Nanobody edits against Cytophagales Cas2

The target was Cas2 from Cytophagales, a CRISPR-associated endoribonuclease from a family that helps microbes acquire new spacers. Its site comprised one face of a helix, the loop after it and the adjoining strands. The binder was a 120-residue nanobody. All structures and outcomes here were computed, and none came from an experiment.

Target sequence: MPYFIAVYDVNQKRVGKMLKLFRRYLTWIQNSVFEGELTEAQYQRLRHEANMLMEEGDGVVIYRMREERYHERHVLGVDKGKPQRFL

Starting nanobody: QVQLVESGGGLVQAGGSLRLSCAASGSSSIFEFMGWYRQAPGKQREVVATSTEDGIAFYADSVKGRFTISRDNDKNTVDLQMNNLKPEDTADYYCRALRPIGPLGTSVYWGQGTQVTVSS

Here is the predicted structure of the unmutated complex.
């Protein structure tokens, strides 16, 4: 299942809506950075919904990695986005 | 300079069909998204359909099964085939195109609109 890292830089007026959108699909890490697994259908829905919110000058970058097992995450400092408890 | 020009609007009877077309001039680059929005009198502008450069489409629930979006990247056009039209489809229809202008920026373009009127 492909793994994604998303980063956006959007006008302050749209930051709240963009955050709410990305939190429905991916895990918030910090600032405007998100990551996680998506099906192809979820990825395309996220792309379309982000497109519908974007205005002139906004930026959204989504990195797609073929396989989750090639993803490494290294945290230096406090991991503000890490969930405290899982299953 | 990019310009989007819509065509194909007009008056049609309920149950009829229309095909809208939008041509982008002033650029040979392919847009990441092209799509159609509409605004009826007294209502907010809403998405109708959007398409990626690869032709992956998204449709508003109100038009699924009746409308079909398609792109021709060689002509830099996006079309909207509207079938089984209903009076509630009456609106100004706008073409929108979006593309990156670098790693951190996006350009958004709008057409001037074409009127669709569906009479009962």
């Amino acid at each position: 299942m492909p793994y994604f890292i998303a980063v956006y830089d959007v006008n302050q007026k749209r930051v709240g809506k963009m955050l709410k959108l990305f939190r429905r699909y991916l895990t918030w890490i910090q600032n405007s950075v998100f990551e996680g697994e998506l099906t192809e259908a979820q990825y395309q829905r996220l792309r379309h919904e982000a497109n519908m919110l974007m205005e002139e000058g906004d930026g959204v970058v989504i990195y797609r990695m073929r396989e989750e097992r090639y993803h490494e995450r290294h945290v230096l400092g406090v991991d503000k986005g890490k969930p405290q408890r899982f299953l | 300079q990019v310009q989007l020009v819509e065509s194909g609007g007009g008056l049609v009877q309920a149950g009829g069909s229309l095909r809208l077309s939008c041509a982008a001039s002033g650029s040979s680059s392919i847009f990441e998204f092209m799509g159609w929005y509409r605004q009826a009198p007294g209502k907010q502008r809403e998405v109708v359909a959007t398409s990626t450069e690869d032709g992956i489409a998204f449709y508003a629930d109100s038009v699924k099964g009746r409308f079909t979006i398609s792109r021709d990247n060689d002509k830099n056009t996006v079309d909207l085939q509207m079938n089984n039209l209903k009076p509630e489809d009456t609106a100004d229809y706008y073409c929108r195109a979006l593309r990156p202008i670098g790693p951190l920026g996006t350009s958004v373009y709008w057409g001037q609109g074409t009127q669709v009127t569906v009479s009962s």

Numbering runs sequentially along each chain and follows no antibody scheme. Every edit was made in the nanobody, and each candidate was compared with the parent sequence, meaning the best design up to that point.

1. Phe33→Tyr, in CDR1, was predicted to be deleterious. The phenylalanine had rested against Arg47, His48 and Asn51 of the target helix, whereas the tyrosine candidate had no reliable pose. The added hydroxyl may have lacked room or a partner.

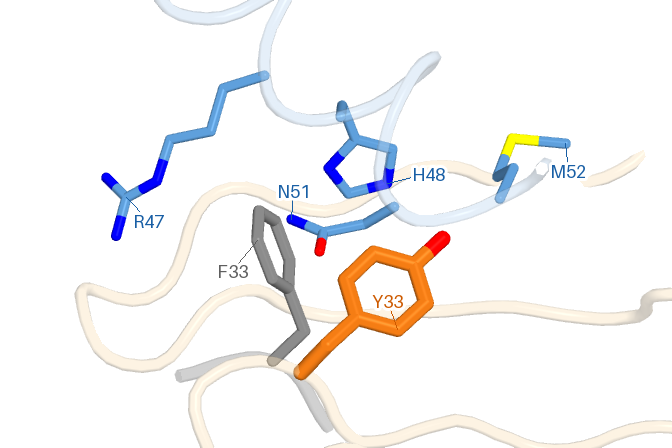
Phe33→Tyr beside target Arg47, His48, Asn51 and Met52, with the old side chain gray, the new one orange and the target's residues blue. Only one of the repeated predictions is pictured each time, with dashes for its possible hydrogen bonds; some don't hold up in repeat predictions, and the text doesn't count them.

2. Ile56→Val, in CDR2, left predicted binding essentially unchanged. Both residues lay against target Gln44 and hydrogen-bonded to target His48 through their backbone, so the extra carbon seemed dispensable. Binder Glu53 also lost its salt bridge to target Arg47. The edit was not kept.

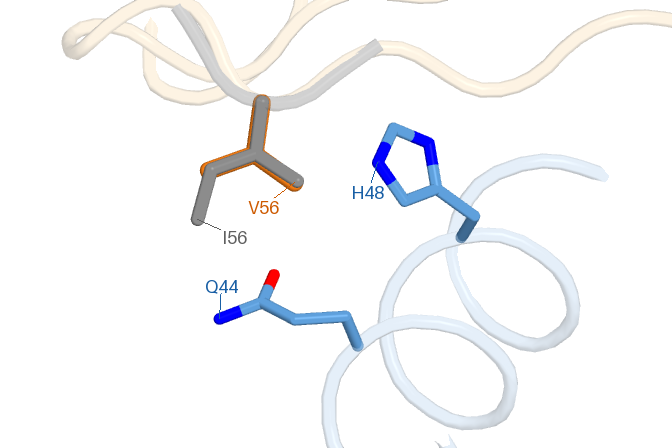
Ile56→Val with target Gln44 and His48.

3. With Phe33→Val, the modelled interaction got much weaker. The ring's packing on target Arg47, His48 and Asn51 gave way to an uncertain pose. Valine is hydrophobic too, but was probably too short to span that stretch of helix.

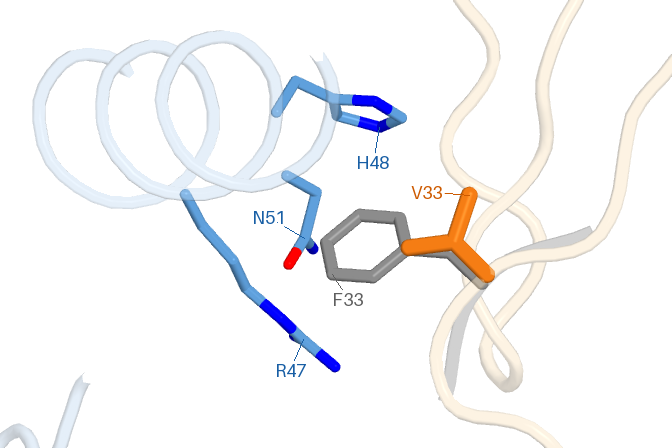
Phe33→Val with target Arg47, His48 and Asn51.

4. Leu98→Glu, in CDR3, was predicted to destabilize the complex. Leucine had covered target Met54, and the glutamate candidate could not be placed with confidence. A carboxylate was likely a poor partner for a greasy methionine in an otherwise acidic loop.

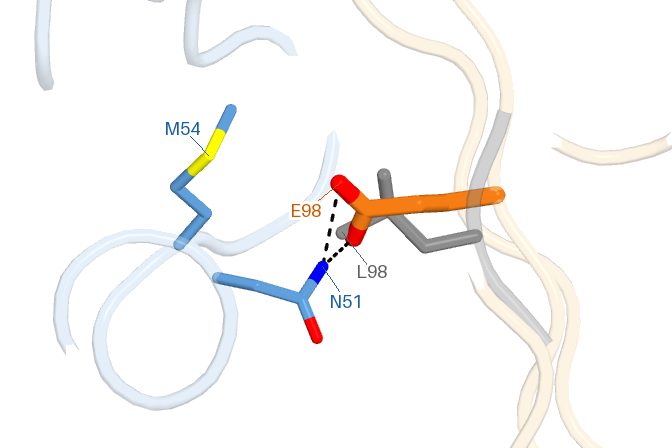
Leu98→Glu with target Asn51 and Met54.

5. Thr106→Leu, also in CDR3, sharply reduced predicted binding. Threonine had touched target Met54, paired backbone to backbone with target Gly57 and Asp58, and made a further hydrogen bond to the Asp58 backbone. No dependable pose emerged with leucine, which lacks a hydroxyl and may have been too bulky so close to the target's main chain.

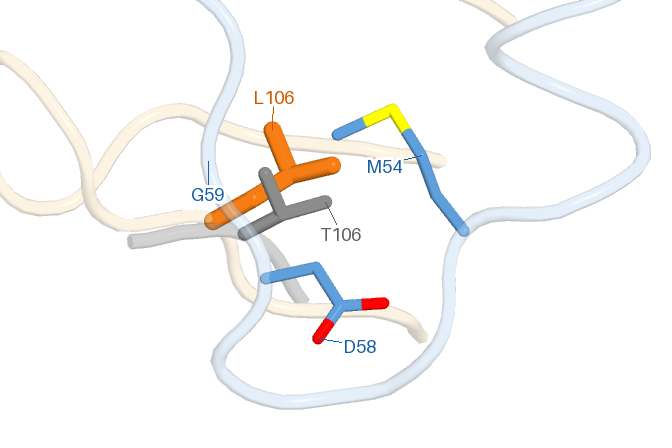
Thr106→Leu with target Met54, Asp58 and Gly59.

6. Val108→Lys, further along CDR3, was predicted to be strongly deleterious. Valine had packed against target Glu55 and Glu56, with its backbone hydrogen-bonded to the latter. Lysine might seem a natural partner for glutamates, yet the pose became uncertain, suggesting that compact packing mattered more here than opposite charge.

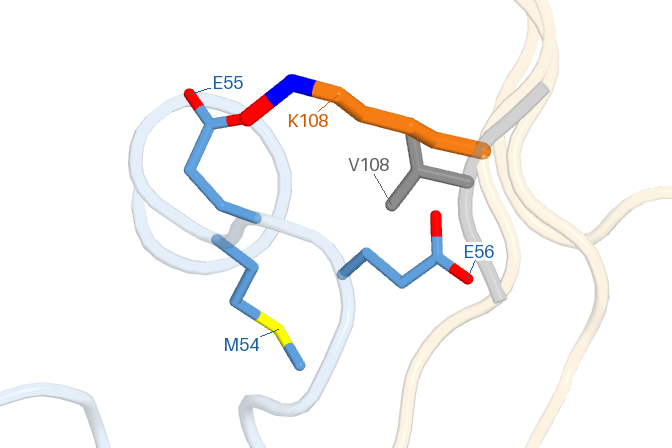
Val108→Lys with target Met54, Glu55 and Glu56.

7. Phe33→Thr made the modelled interaction weaker. This candidate had no trustworthy pose, and a small polar side chain presumably could not replace the broad surface the ring had offered target Arg47, His48 and Asn51.

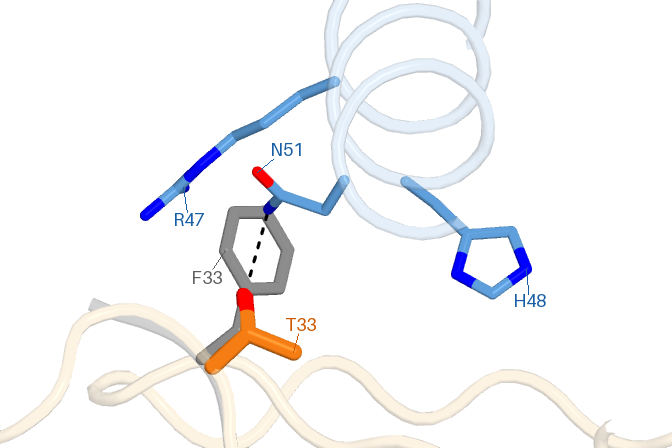
Phe33→Thr with target Arg47, His48 and Asn51.

8. Thr106→Ser was predicted to stabilize the complex greatly. Serine kept the main-chain pairing with target Gly57 and Asp58 and the additional bond to the Asp58 backbone, but gave up the packing on target Met54. Dropping the methyl may have let the two backbones settle together more easily, though the contacts alone did not explain so large a gain. This candidate became the parent sequence.

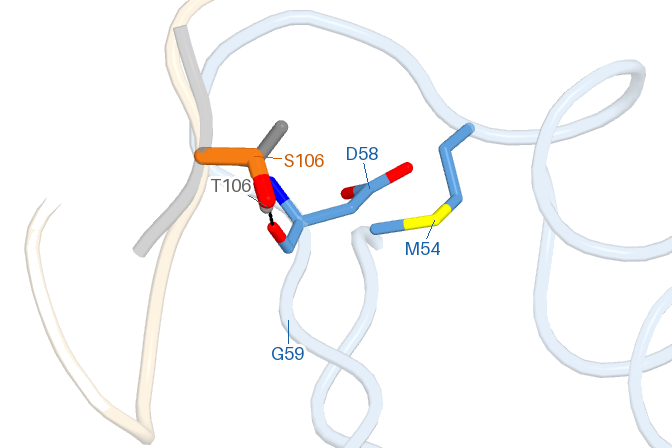
Thr106→Ser with target Met54, Asp58 and Gly59.

9. Predicted binding fell steeply with Arg96→Tyr, in CDR3. Arginine had hydrogen-bonded to target Asn51 and to the backbones of target Asn51 and Met54. Tyrosine instead packed against and hydrogen-bonded to target His48, and the pose shifted. Binder Glu32, Thr52 and Ile56 gained packing on target Arg47, Gln44 and Glu40, respectively, while binder Phe33, Val47 and Thr50 lost their respective contacts with target Asn51, Met52 and His48. Arginine's several donor groups had probably anchored the nanobody at the end of the helix.

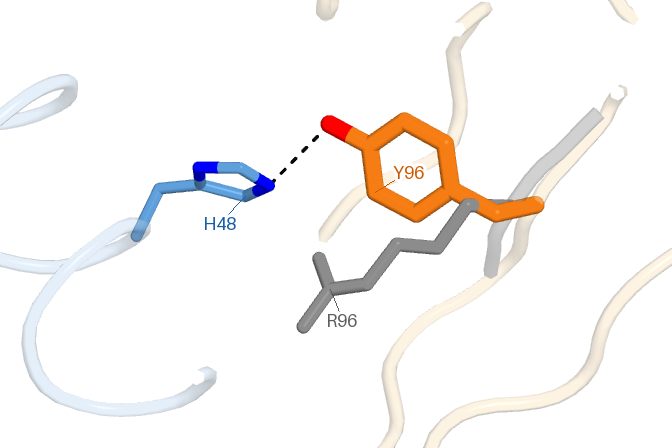
Arg96→Tyr with target His48, the old binder laid onto the new pose.

10. Phe58→Tyr/Pro100→Arg, in CDR2 and CDR3, improved predicted binding. Tyrosine preserved the aromatic packing on target His48 and Met52. Proline had made no consistent contact, and arginine only grazed target Val60. The contacts offered no clear explanation, and neither edit could be credited alone. Both entered the parent sequence.

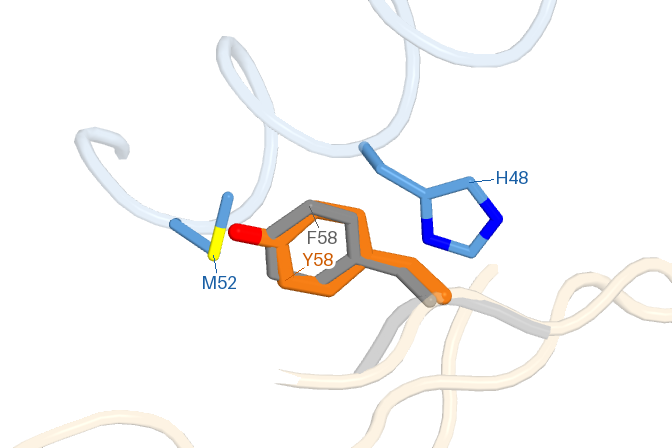
Phe58→Tyr with target His48 and Met52.

11. Glu53→Arg, in CDR2, was predicted to be neutral. Glutamate had formed a salt bridge with target Arg47, while arginine found no lasting contact. Since even reversing the charge made little difference, that bridge probably contributed little. The parent sequence stayed as it was.

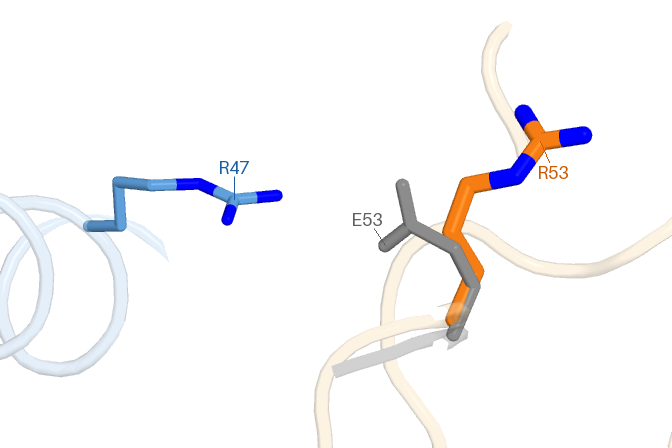
Glu53→Arg with target Arg47.

12. Thr52→Ile/Ala57→Val, both in CDR2, was predicted to destabilize the complex severely. Threonine had sat against target Arg47 and His48, and alanine had just brushed His48. No reliable pose was found with the larger pair. Crowding against the helix was a plausible cause, but either edit could have been responsible.

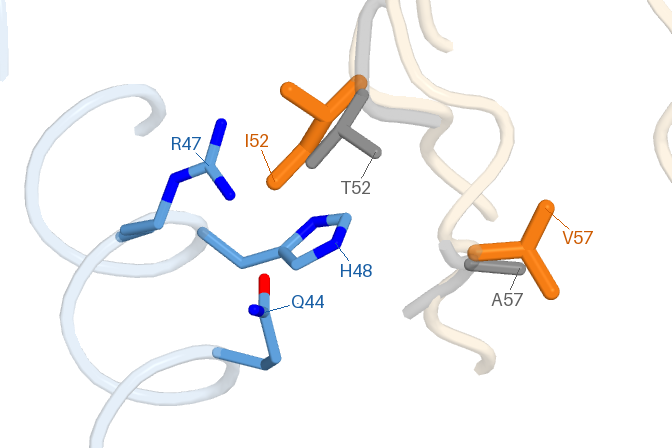
Thr52→Ile/Ala57→Val with target Gln44, Arg47 and His48.

13. The modelled interaction got far weaker with Phe33→Arg/Tyr58→Ser. This removed the ring lying on target Arg47, His48 and Asn51 together with the one on target His48 and Met52, and the pose became uncertain. Lost packing and repulsion from target Arg47 could both have contributed, though the two edits could not be separated.

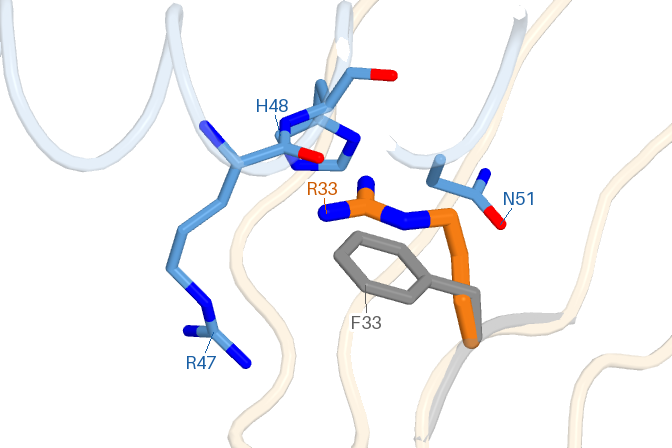
Phe33→Arg with target Arg47, His48 and Asn51, the variant laid onto the earlier design's pose.

14. Gly105→Arg, in CDR3, was predicted to be beneficial. Like glycine, arginine only skimmed target Gly57, Asp58 and Gly59, so no new contact accounted for the gain. A positive charge may have suited this acidic stretch from a distance. The edit was carried into the parent sequence.

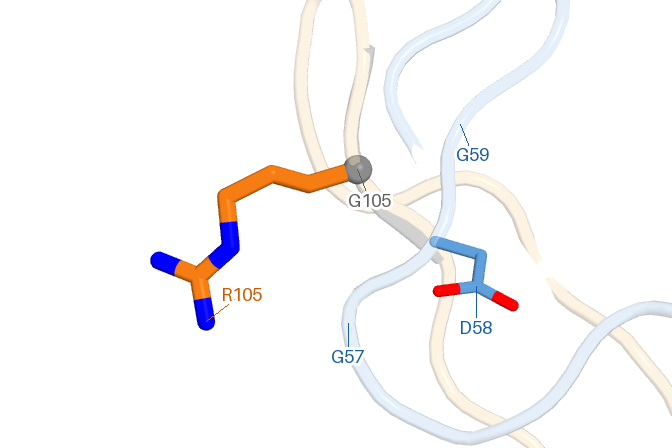
Gly105→Arg with target Gly57, Asp58 and Gly59.

15. Phe33→Thr, now tried on the updated parent sequence, greatly reduced predicted binding. Threonine still touched target Asn51 but did not reach target Arg47 or His48, and binder Arg96 lost a hydrogen bond to Asn51. The ring therefore seemed both to cover the helix and to support a neighboring polar contact.

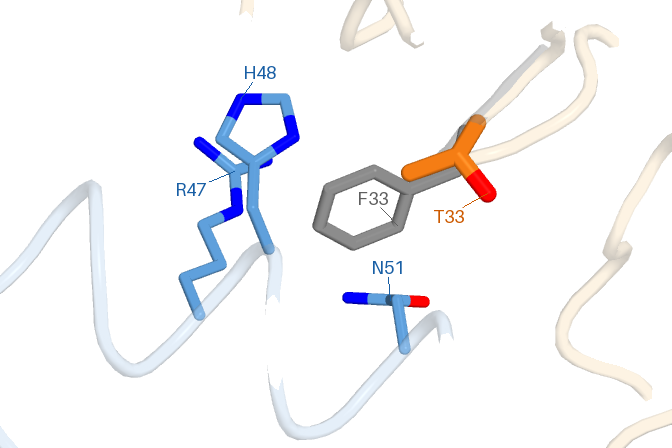
Phe33→Thr with target Arg47, His48 and Asn51.

16. With Val108→Ile, the modelled interaction stayed about as strong. Isoleucine kept the packing on target Glu55 and the backbone hydrogen bond to target Glu56, though it no longer packed against Glu56. Either branched hydrophobic residue appeared to fit, and valine was retained.

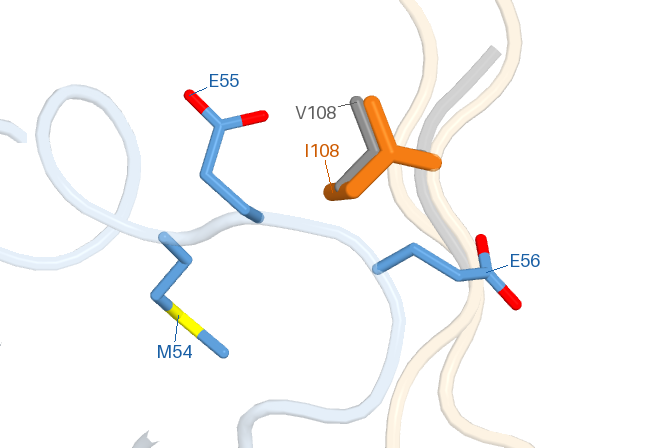
Val108→Ile with target Met54, Glu55 and Glu56.

17. Arg105→Tyr/Ser106→Glu was predicted to be deleterious. Where arginine had made only glancing contacts, tyrosine hydrogen-bonded to target Glu56 and packed on target Gly57. Glutamate kept the main-chain pairing and lay against target Met54 and Asp58, but lost serine's extra bond to the Asp58 backbone. Binder Arg100 gained a hydrogen bond to the backbone of target Val60. The new contacts may have been outweighed by the lost bond or by trading positive charge for negative beside an acidic surface, but neither edit was tested alone.

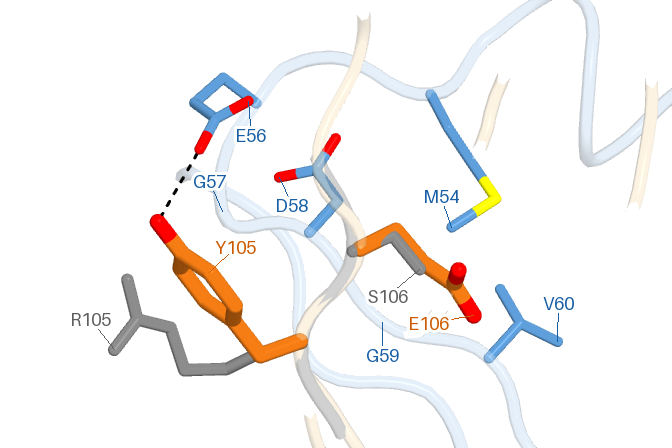
Arg105→Tyr/Ser106→Glu with target Met54, Glu56, Gly57, Asp58, Gly59 and Val60.

The best design was candidate 14, which carried Phe58→Tyr/Pro100→Arg/Gly105→Arg/Thr106→Ser. Its predicted binding was far stronger than that of the starting nanobody, and its interface was modelled with confidence.

Final nanobody: QVQLVESGGGLVQAGGSLRLSCAASGSSSIFEFMGWYRQAPGKQREVVATSTEDGIAYYADSVKGRFTISRDNDKNTVDLQMNNLKPEDTADYYCRALRRIGPLRSSVYWGQGTQVTVSS

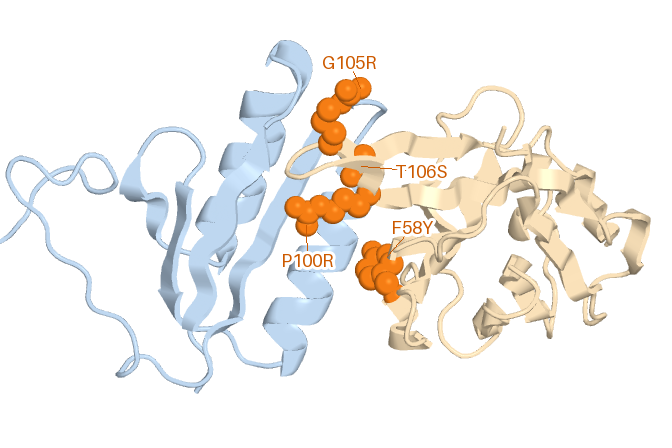
The final complex, with the target pale blue, the binder pale orange and the side chains that differ from the start shown as orange spheres.

Against the target helix, the predictions favored phenylalanine at binder position 33, covering target Arg47, His48 and Asn51, and arginine at 96, hydrogen-bonding to the end of the helix. An aromatic ring at binder position 58 lay over target His48 and Met52 throughout the successive parent sequences. Binder position 56 accepted isoleucine or valine, and the salt bridge from binder Glu53 appeared optional.

Along the target's loop and strand, the predictions favored a small serine at binder position 106, with its backbone paired to target Gly57 and Asp58. They also favored leucine at 98 over target Met54, valine or isoleucine at 108, and arginine at 105. In the final model, binder Leu104 packed across target Val7 to Asp9 and Gly59 to Val61, binder Ser107 hydrogen-bonded to target Glu56, and binder Val47 and Thr50 met the helix, but none of these four was varied.

The binder changes the predictions argued against were replacing Phe33, even with tyrosine, swapping Arg96 for tyrosine, enlarging 52 and 57 together, adding bulk at 106, and putting glutamate at 98 or lysine at 108.